A phenylalanine closes the chain of this target, an AsnC family transcriptional regulator from Phyllobacteriaceae, at the end of a short tail that follows its last β-strand. The sequence may represent just one domain of the protein.

Target: MRPVFVQLRCEPGKTYEVAEELYRREIASELYSTSGDYDLLMKVYVDDGIDIGKFVNENIANVAGIRRSLTTLTFKAF

Starting binder, a miniprotein of 83 residues: GLRLIFPVGADLLTVTIESDDDGRVSVDVRLYGDNEAIDPDAFRAELLRHFRESVATLSMNEQADAGADLIMDYLRRAREAAQ

In silico complex, binder last:
Amino acid sequence: MRPVFVQLRCEPGKTYEVAEELYRREIASELYSTSGDYDLLMKVYVDDGIDIGKFVNENIANVAGIRRSLTTLTFKAF
Amino acid sequence: GLRLIFPVGADLLTVTIESDDDGRVSVDVRLYGDNEAIDPDAFRAELLRHFRESVATLSMNEQADAGADLIMDYLRRAREAAQ
């Protein structure tokens, strides 16, 4: 398993509704409200070899009220 | 969009790859730190040449794999040039 971080920009006034739905889906390890260009930061663990783009589209980005997402992958030091 | 974050010693190198609705690709490269061997603007141009016409056909996993390979190769070249 590896951590994947997803930042979400929500429609105005929809951030709590989006957060409630993501909690209901029980996929987030951590979920935070943030300031700046994005409204939510989510940490999720995925199995190695999973199609990350498909996972995000099917489990996260299809929630009503999300405008866009940014997926961040981190790498260990060399 | 996709962002890759690589630690480089005490520094961080980040690469962000996005496409707009017209299929136009943008690449952003940032160095958080003082490593003079890294030239983010030159590396951004190199990455854009690789991804400009291919990112729309790549899955996110394929983009991440290609991006990671390019970053590791660039970091190797930068270290060799600094010696």
């Amino acid at each position: 398993m590896r951590p994947v971080f997803v930042q979400l920009r929500c429609e105005p006034g929809k951030t709590y509704e989006v957060a409630e739905e993501l909690y209901r889906r029980e996929i987030a390890s951590e979920l935070y409200s943030t300031s700046g260009d994005y409204d939510l930061l989510m940490k999720v663990y995925v199995d190695d070899g999973i199609d990350i783009g498909k996972f995000v589209n099917e489990n996260i980005a299809n929630v009503a009220g999300i405008r866009r997402s940014l997926t961040t992958l981190t790498f260990k030091a060399f | 969009g996709l962002r890759l974050i690589f630690p480089v010693g005490a520094d961080l190198l980040t690469v962000t790859i996005e496409s707009d609705d017209d299929g136009r690709v943008s690449v952003d490269v940032r160095l958080y730190g003082d490593n003079e061997a890294i030239d983010p603007d030159a590396f951004r141009a190199e990455l854009l040449r690789h991804f400009r016409e291919s990112v729309a056909t790549l899955s996110m996993n394929e983009q991440a794999d290609a991006g990671a390979d390019l970053i590791m190769d660039y970091l190797r070249r930068a270290r060799e040039a600094a010696q």

All the structures and changes in binding here come from computation, and none is measured. At the start, the binder's first strand pairs with the target's last, while the binder's second helix reaches target Ile52, Gly53, Phe75 and that terminal Phe78. Each design is compared with the working design, the best so far, and swaps, always in the binder, carry forward only if they improve on it.

## Design 1: Leu2Met/Ala68His

Binder Leu2 rests against target Leu73, and binder Ala68 against target Phe75. The predicted change in binding is a large decrease. The complex has no reliable placement, so there are no new contacts to read. Both swaps alter hydrophobic contacts, and either could be responsible.

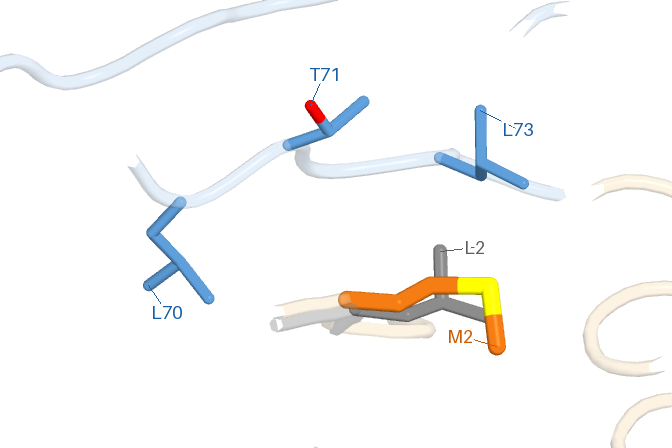
Leu2Met near target Leu70, Thr71 and Leu73, with the old side chain gray, the new one orange and the target's residues blue. The close-ups each come from a single predicted structure, whose polar contacts are dashed; the description keeps to bonds found in a majority of the models.

## Design 2: Arg3Leu/Phe6Met

Besides pairing through its backbone, binder Arg3 hydrogen-bonds to target Gln7 and lies over target Leu70 and Thr72. Binder Phe6 meets target Phe75 and Phe78. These swaps are expected to lower affinity sharply, and no dependable pose emerges. Losing a polar group or an aromatic ring could each explain it.

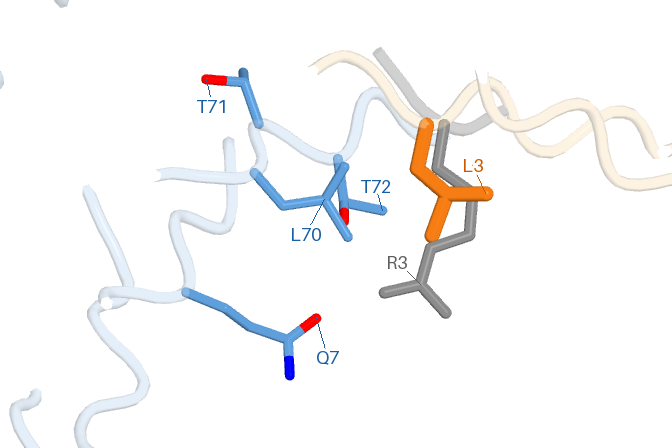
Arg3Leu with target Gln7, Leu70, Thr71 and Thr72.

## Design 3: Ala68Asp/Met72Leu

On the binder's second helix, Ala68 touches target Phe75 and Met72 touches target Phe78. In the modelling, the pair appears to compromise binding severely, leaving the docking uncertain. A carboxylate beside an aromatic face may be costly, but branched leucine might also fit less well than pliable methionine.

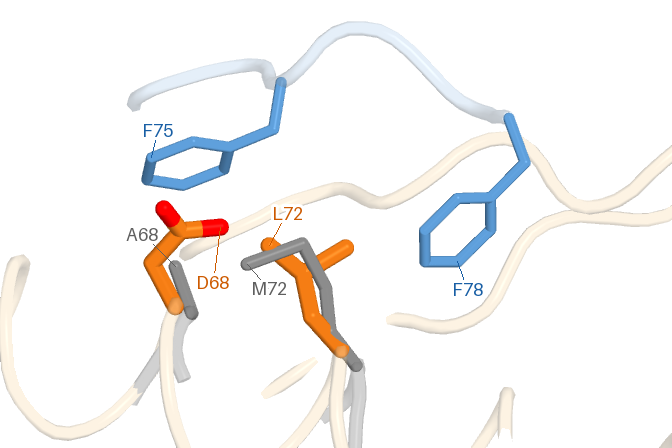
Ala68Asp/Met72Leu beside target Phe75 and Phe78.

## Design 4: Gly1Gln

Binder Gly1 begins the strand pairing, with backbone hydrogen bonds to target Ser69 and Thr71. For Gly1Gln, predicted binding falls steeply, and the binder cannot be placed with confidence. This swap stands alone, so glycine's small size or backbone freedom may matter here.

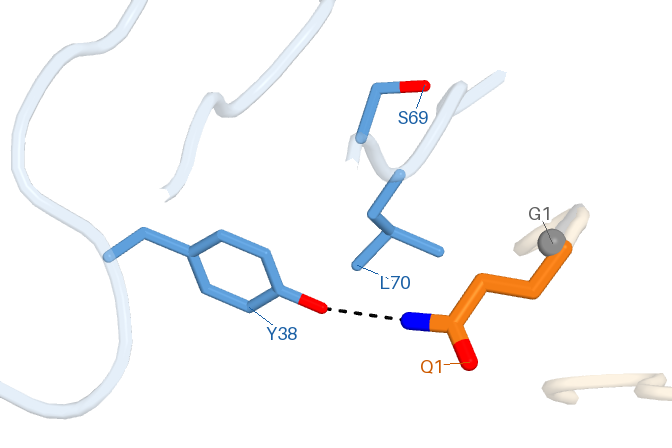
Gly1Gln near target Tyr38, Ser69 and Leu70.

## Design 5: Gly1Asp

The same glycine, bonded to the backbone of target Ser69 and Thr71, becomes aspartate. This is expected to lower affinity for the target. Asp1 forms a salt bridge with target Arg68, contacts target Leu70 and keeps the bond to Thr71, but loses the one to Ser69. The charge pair may soften the cost of a side chain without repaying it.

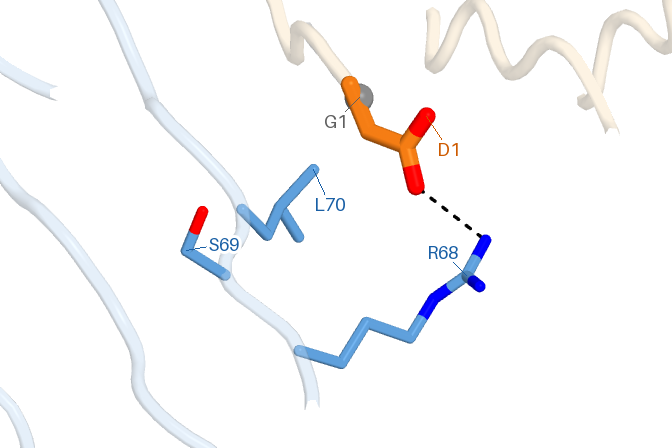
Gly1Asp with target Arg68, Ser69 and Leu70.

## Design 6: Leu2Met/Phe6Met

Binder Leu2 covers target Leu73, and binder Phe6 sits against target Phe75 and Phe78. The double swap appears to weaken predicted binding greatly, and yields no trustworthy pose. Methionine is hydrophobic too, so shape or rigidity may count at one or both positions.

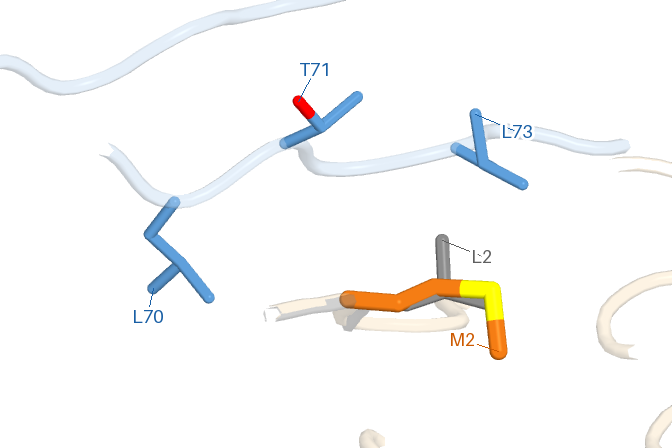
Leu2Met alongside target Leu70, Thr71 and Leu73.

## Design 7: Leu2Tyr/Met72Val

Here the old contacts are binder Leu2 with target Leu73 and binder Met72 with target Phe78. The computed effect on binding is a large loss, with the arrangement of the chains unresolved. Tyrosine may crowd the strand, or valine may fall short of Phe78.

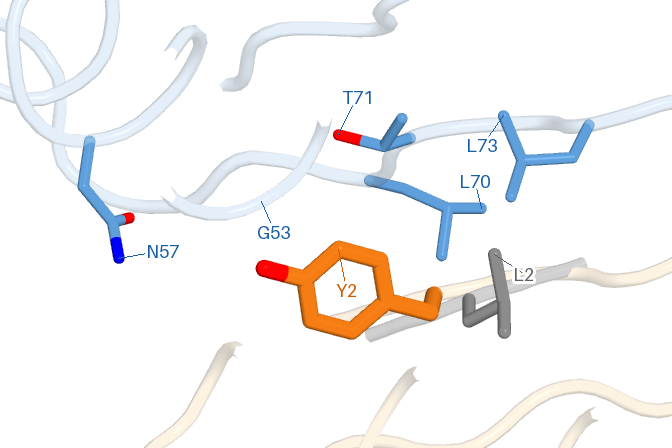
Leu2Tyr among target Gly53, Asn57, Leu70, Thr71 and Leu73.

## Design 8: Gly1His

Histidine replaces binder Gly1, the backbone partner of target Ser69 and Thr71. It is expected to reduce affinity substantially, and no credible pose results. Glutamine, aspartate and histidine all trail glycine, which suggests that this end of the strand pairs best without a side chain.

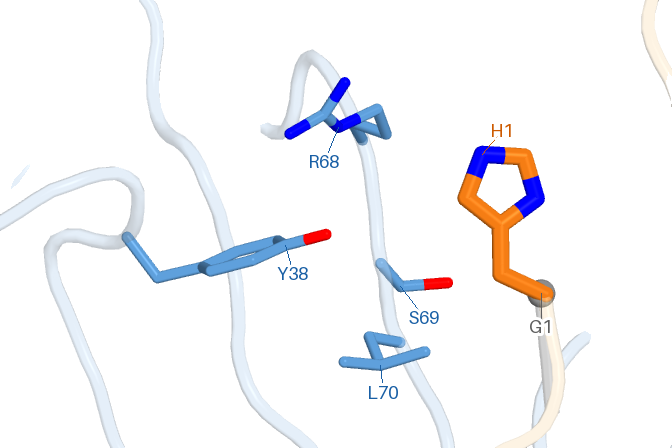
Gly1His near target Tyr38, Arg68, Ser69 and Leu70.

## Design 9: Asn61Arg

Binder Asn61 hydrogen-bonds to the backbone of target Ile50 and Ile52, where a loop enters a helix. In the prediction, Asn61Arg appears to compromise binding. Arginine only grazes target Gly49, Ile50 and Asp51, and the hydrogen bonds are gone. A short amide, able both to donate and to accept, probably matches this backbone better than a long cation.

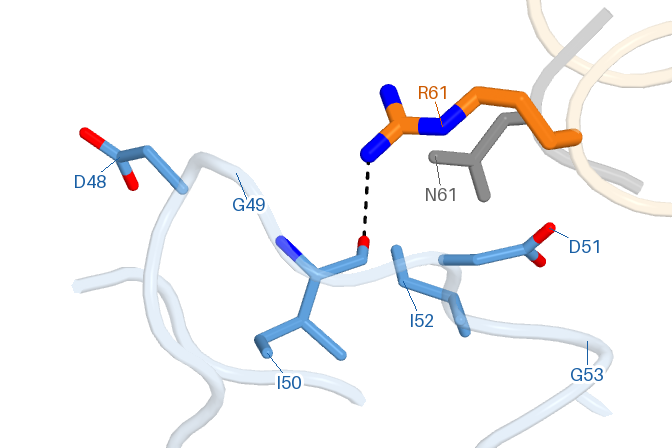
Asn61Arg beside the target stretch from Asp48 to Gly53.

## Design 10: Arg3Lys/Leu4Phe

Binder Arg3 reaches target Gln7, Leu70 and Thr72, while on the strand's other face binder Leu4 contacts target Leu73 and Phe75. The predicted result is a large drop in binding, without a reliable pose. Lysine keeps the charge, so crowding by phenylalanine is a reasonable suspicion, though this design cannot separate the two.

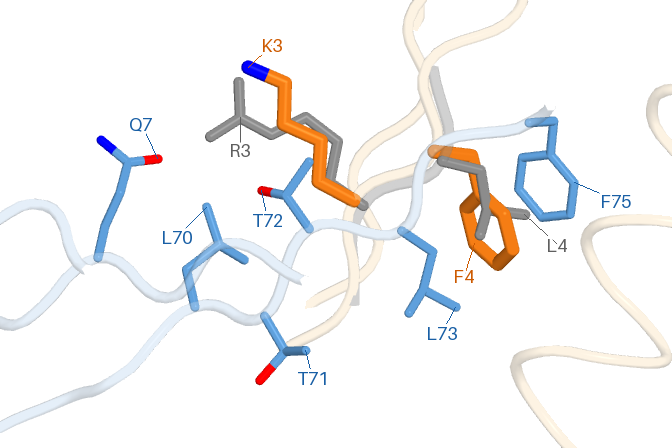
Arg3Lys/Leu4Phe with target Gln7, Leu70, Thr71, Thr72, Leu73 and Phe75.

## Design 11: Met60Thr

Binder Met60 lies against target Gly53 and Thr71, spanning helix and strand. Met60Thr is expected to lower affinity greatly, and the binder's position becomes uncertain. A target glycine leaves room that a long side chain can fill, and short, polar threonine probably cannot reach into it.

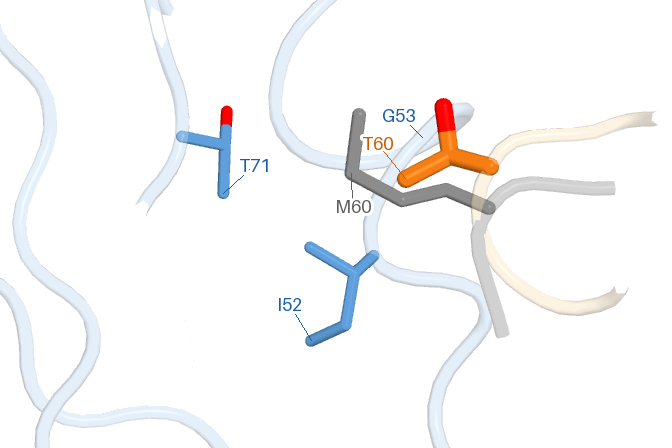
Met60Thr near target Ile52, Gly53 and Thr71.

## Design 12: Glu18Gln

Glu18, on the binder's second strand, only brushes target Tyr38 and Leu70. The swap appears neutral for modelled binding and is not kept. Glutamine makes the same glancing contacts, and elsewhere binder Pro7 loses touch with target Phe75. The charge seems to matter little at this rim.

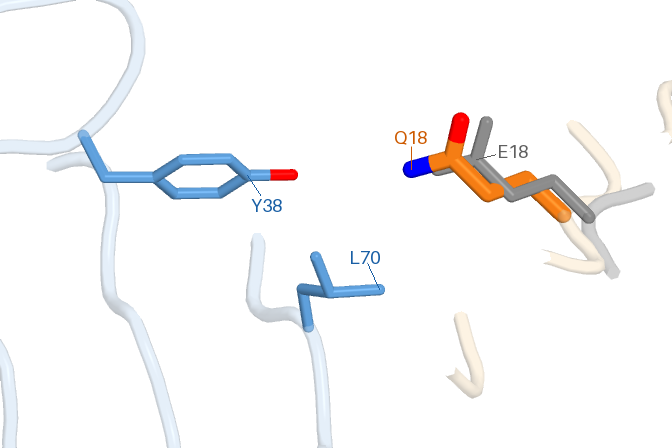
Glu18Gln with target Tyr38 and Leu70.

## Design 13: Ser59Thr/Ala68Arg

Binder Ser59 sits in a loop with no consistent target contact, and binder Ala68 touches target Phe75. Predicted binding increases, and this becomes the working design. Thr59 also stays clear of the target, while Arg68 lies against Phe75. Arginine's long chain and flat, charged tip can suit an aromatic ring, perhaps better than the histidine and aspartate tried earlier with other swaps. Threonine may still contribute indirectly.

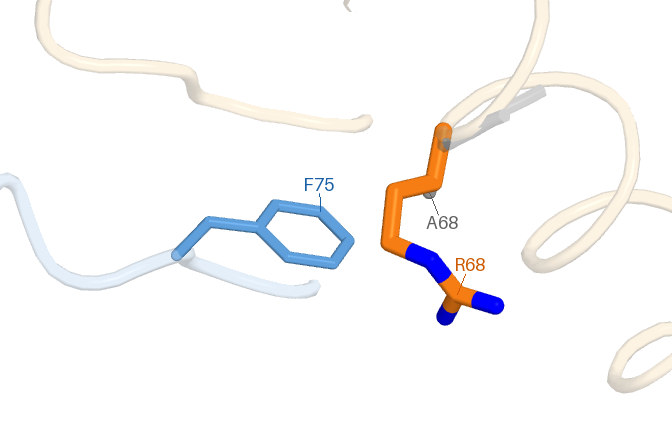
Ala68Arg against target Phe75.

## Design 14: Ala64Leu/Arg68Val

Binder Ala64 just skims target Leu73, and the binder's new Arg68 contacts target Phe75. Together the swaps are expected to cut affinity sharply, and no convincing pose remains. Leucine may overfill the space near Leu73, or valine, short and a poor helix former, may fail to stand in for arginine.

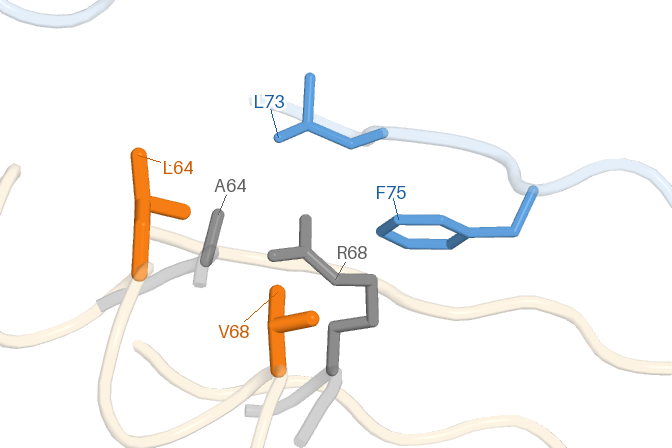
Ala64Leu/Arg68Val laid onto the earlier design's pose, with target Leu73 and Phe75.

## Design 15: Ile5Val

Binder Ile5 pairs with the backbone of target Leu73 and Phe75, and its side chain touches target Thr72 and Thr74. In the modelling, Ile5Val appears to boost binding, and it joins the working design. Valine keeps the pairing and the Thr74 contact but gives up Thr72. The contacts do not explain the gain; perhaps a smaller β-branched residue sits more easily over these threonines.

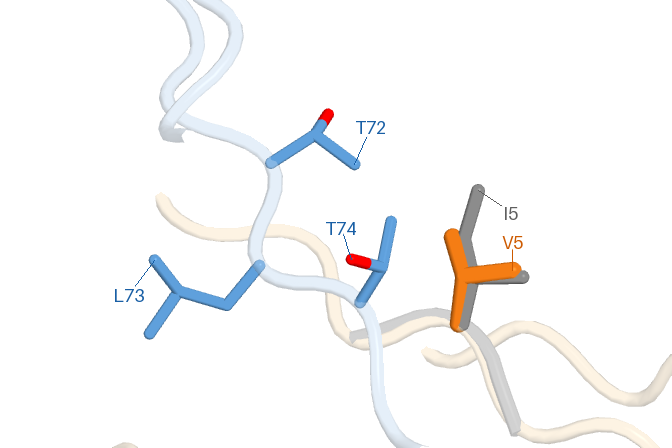
Ile5Val over target Thr72, Leu73 and Thr74.

## Design 16: Ile71Leu

Ile71, on the binder's second helix, has no lasting contact with the target. The computed change in binding is an increase, and the swap is kept. Leu71 now meets target Phe78, as does binder Arg68, and binder Pro7 gains a backbone hydrogen bond to it. Target Ile52 gains a contact with binder Asn61 and loses one with binder Met60. Leucine branches farther from the backbone, which probably lets it reach the terminal ring and help settle the tail.

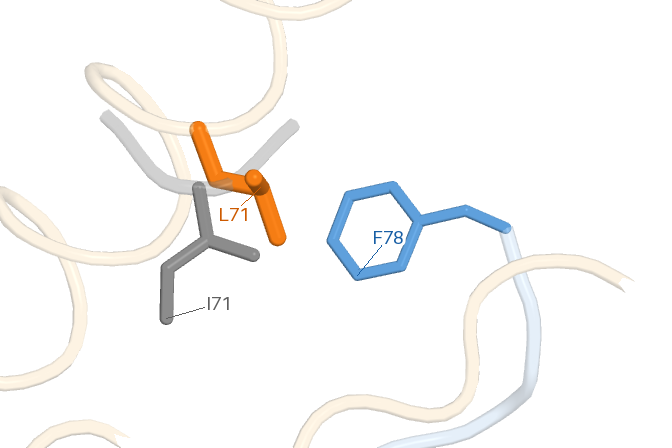
Ile71Leu beside target Phe78.

## Design 17: Arg3Lys

In the working design, binder Arg3 lies over target Leu70 and Thr72 and pairs with target Thr71 and Leu73, but no longer bonds to target Gln7. Arg3Lys is expected to leave affinity essentially intact, and arginine stays. Lysine reproduces these contacts, probably through its similar aliphatic stem. This points toward Leu4Phe as the trouble in design 10, although the binder has changed since then.

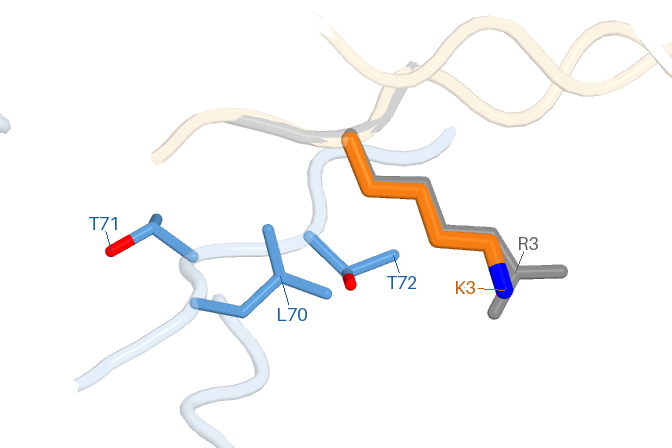
Arg3Lys with target Leu70, Thr71 and Thr72.

## Design 18: Pro7Asp/Gly67Met

Binder Pro7 touches target Phe75, Lys76 and Ala77 and hydrogen-bonds to the backbone of Phe78. Binder Gly67 makes no regular target contact. The pair appears to impair predicted binding badly. Asp7 still touches Lys76 and Ala77, but its backbone bonds to Phe75 in place of Phe78, which binder Val8 now contacts. Met67 stays off the target. The shifted tail could be responsible, or methionine could disturb the binder's own packing.

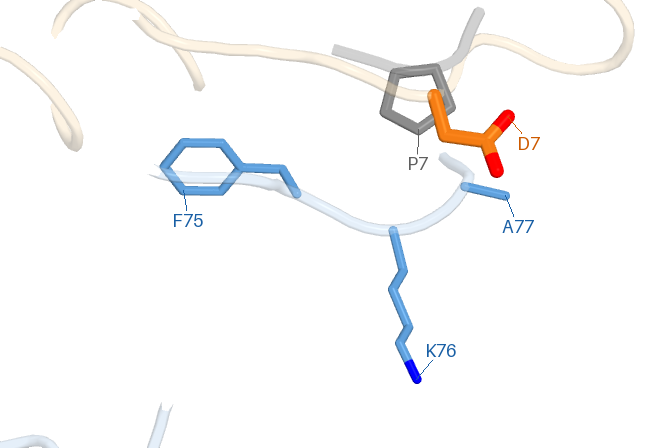
Pro7Asp near target Phe75, Lys76 and Ala77.

## Design 19: Pro7Glu

Binder Pro7, which follows the target from Phe75 to Phe78, becomes glutamate. Predicted binding is about unchanged, so proline stays. Glu7 touches target Lys76 and makes backbone hydrogen bonds to Phe75 and Phe78, while binder Val8 and Gly9 also engage Phe78. These gains may offset proline's lost packing. An acid is evidently tolerated, so the loss in design 18 may reflect aspartate's shorter chain or Gly67Met.

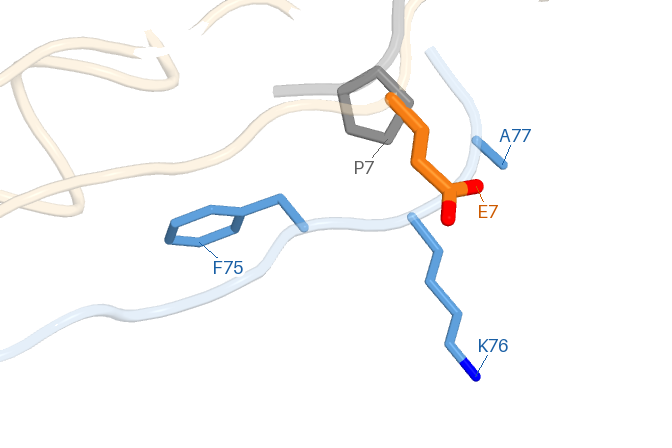
Pro7Glu near target Phe75, Lys76 and Ala77.

## What this target wants

The best binder is design 16, carrying Ile5Val/Ser59Thr/Ala68Arg/Ile71Leu. It has a confidently modelled interface and is predicted to bind far better than the start.

Final binder: GLRLVFPVGADLLTVTIESDDDGRVSVDVRLYGDNEAIDPDAFRAELLRHFRESVATLTMNEQADAGRDLLMDYLRRAREAAQ

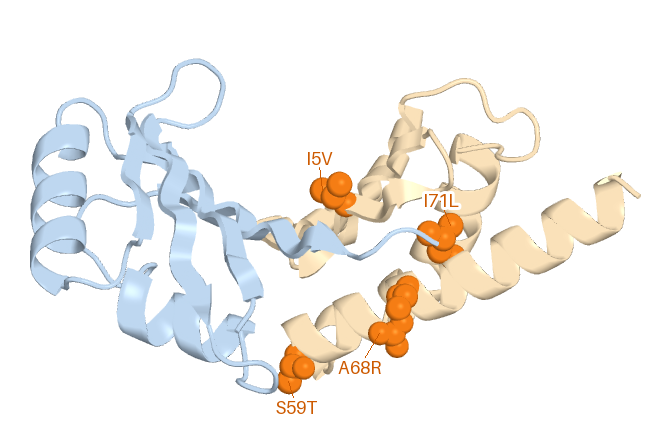
The final complex, with the target pale blue, the binder pale orange and the side chains that differ from the start as orange spheres.

The predictions favor a binder strand that pairs along the target from Ser69 to Phe75 and follows the tail to Phe78. On that strand they prefer glycine at position 1, arginine or lysine at 3, and valine over isoleucine at 5, with proline or glutamate acceptable at 7. Binder Leu2, Leu4 and Phe6 cover target Leu73, Phe75 and Phe78. They look worth keeping, though each was changed only alongside another swap.

From the binder's helix, the predictions favor a long hydrophobic Met60 against target Gly53 and Thr71, and the short amide of Asn61 on the backbone of target Ile50 and Ile52. Target Phe78 ends up surrounded by binder Phe6, Arg68, Leu71 and Met72. Among these, only leucine at 71 shows a predicted gain on its own, since arginine at 68 arrives together with Thr59.

The clearest things to avoid are a side chain at binder position 1, even one that earns a salt bridge, a short polar residue at 60 and a long cation at 61. Extra bulk at 2, 4 or 64, and shorter side chains than arginine at 68 or methionine at 72, are suspect only from paired swaps.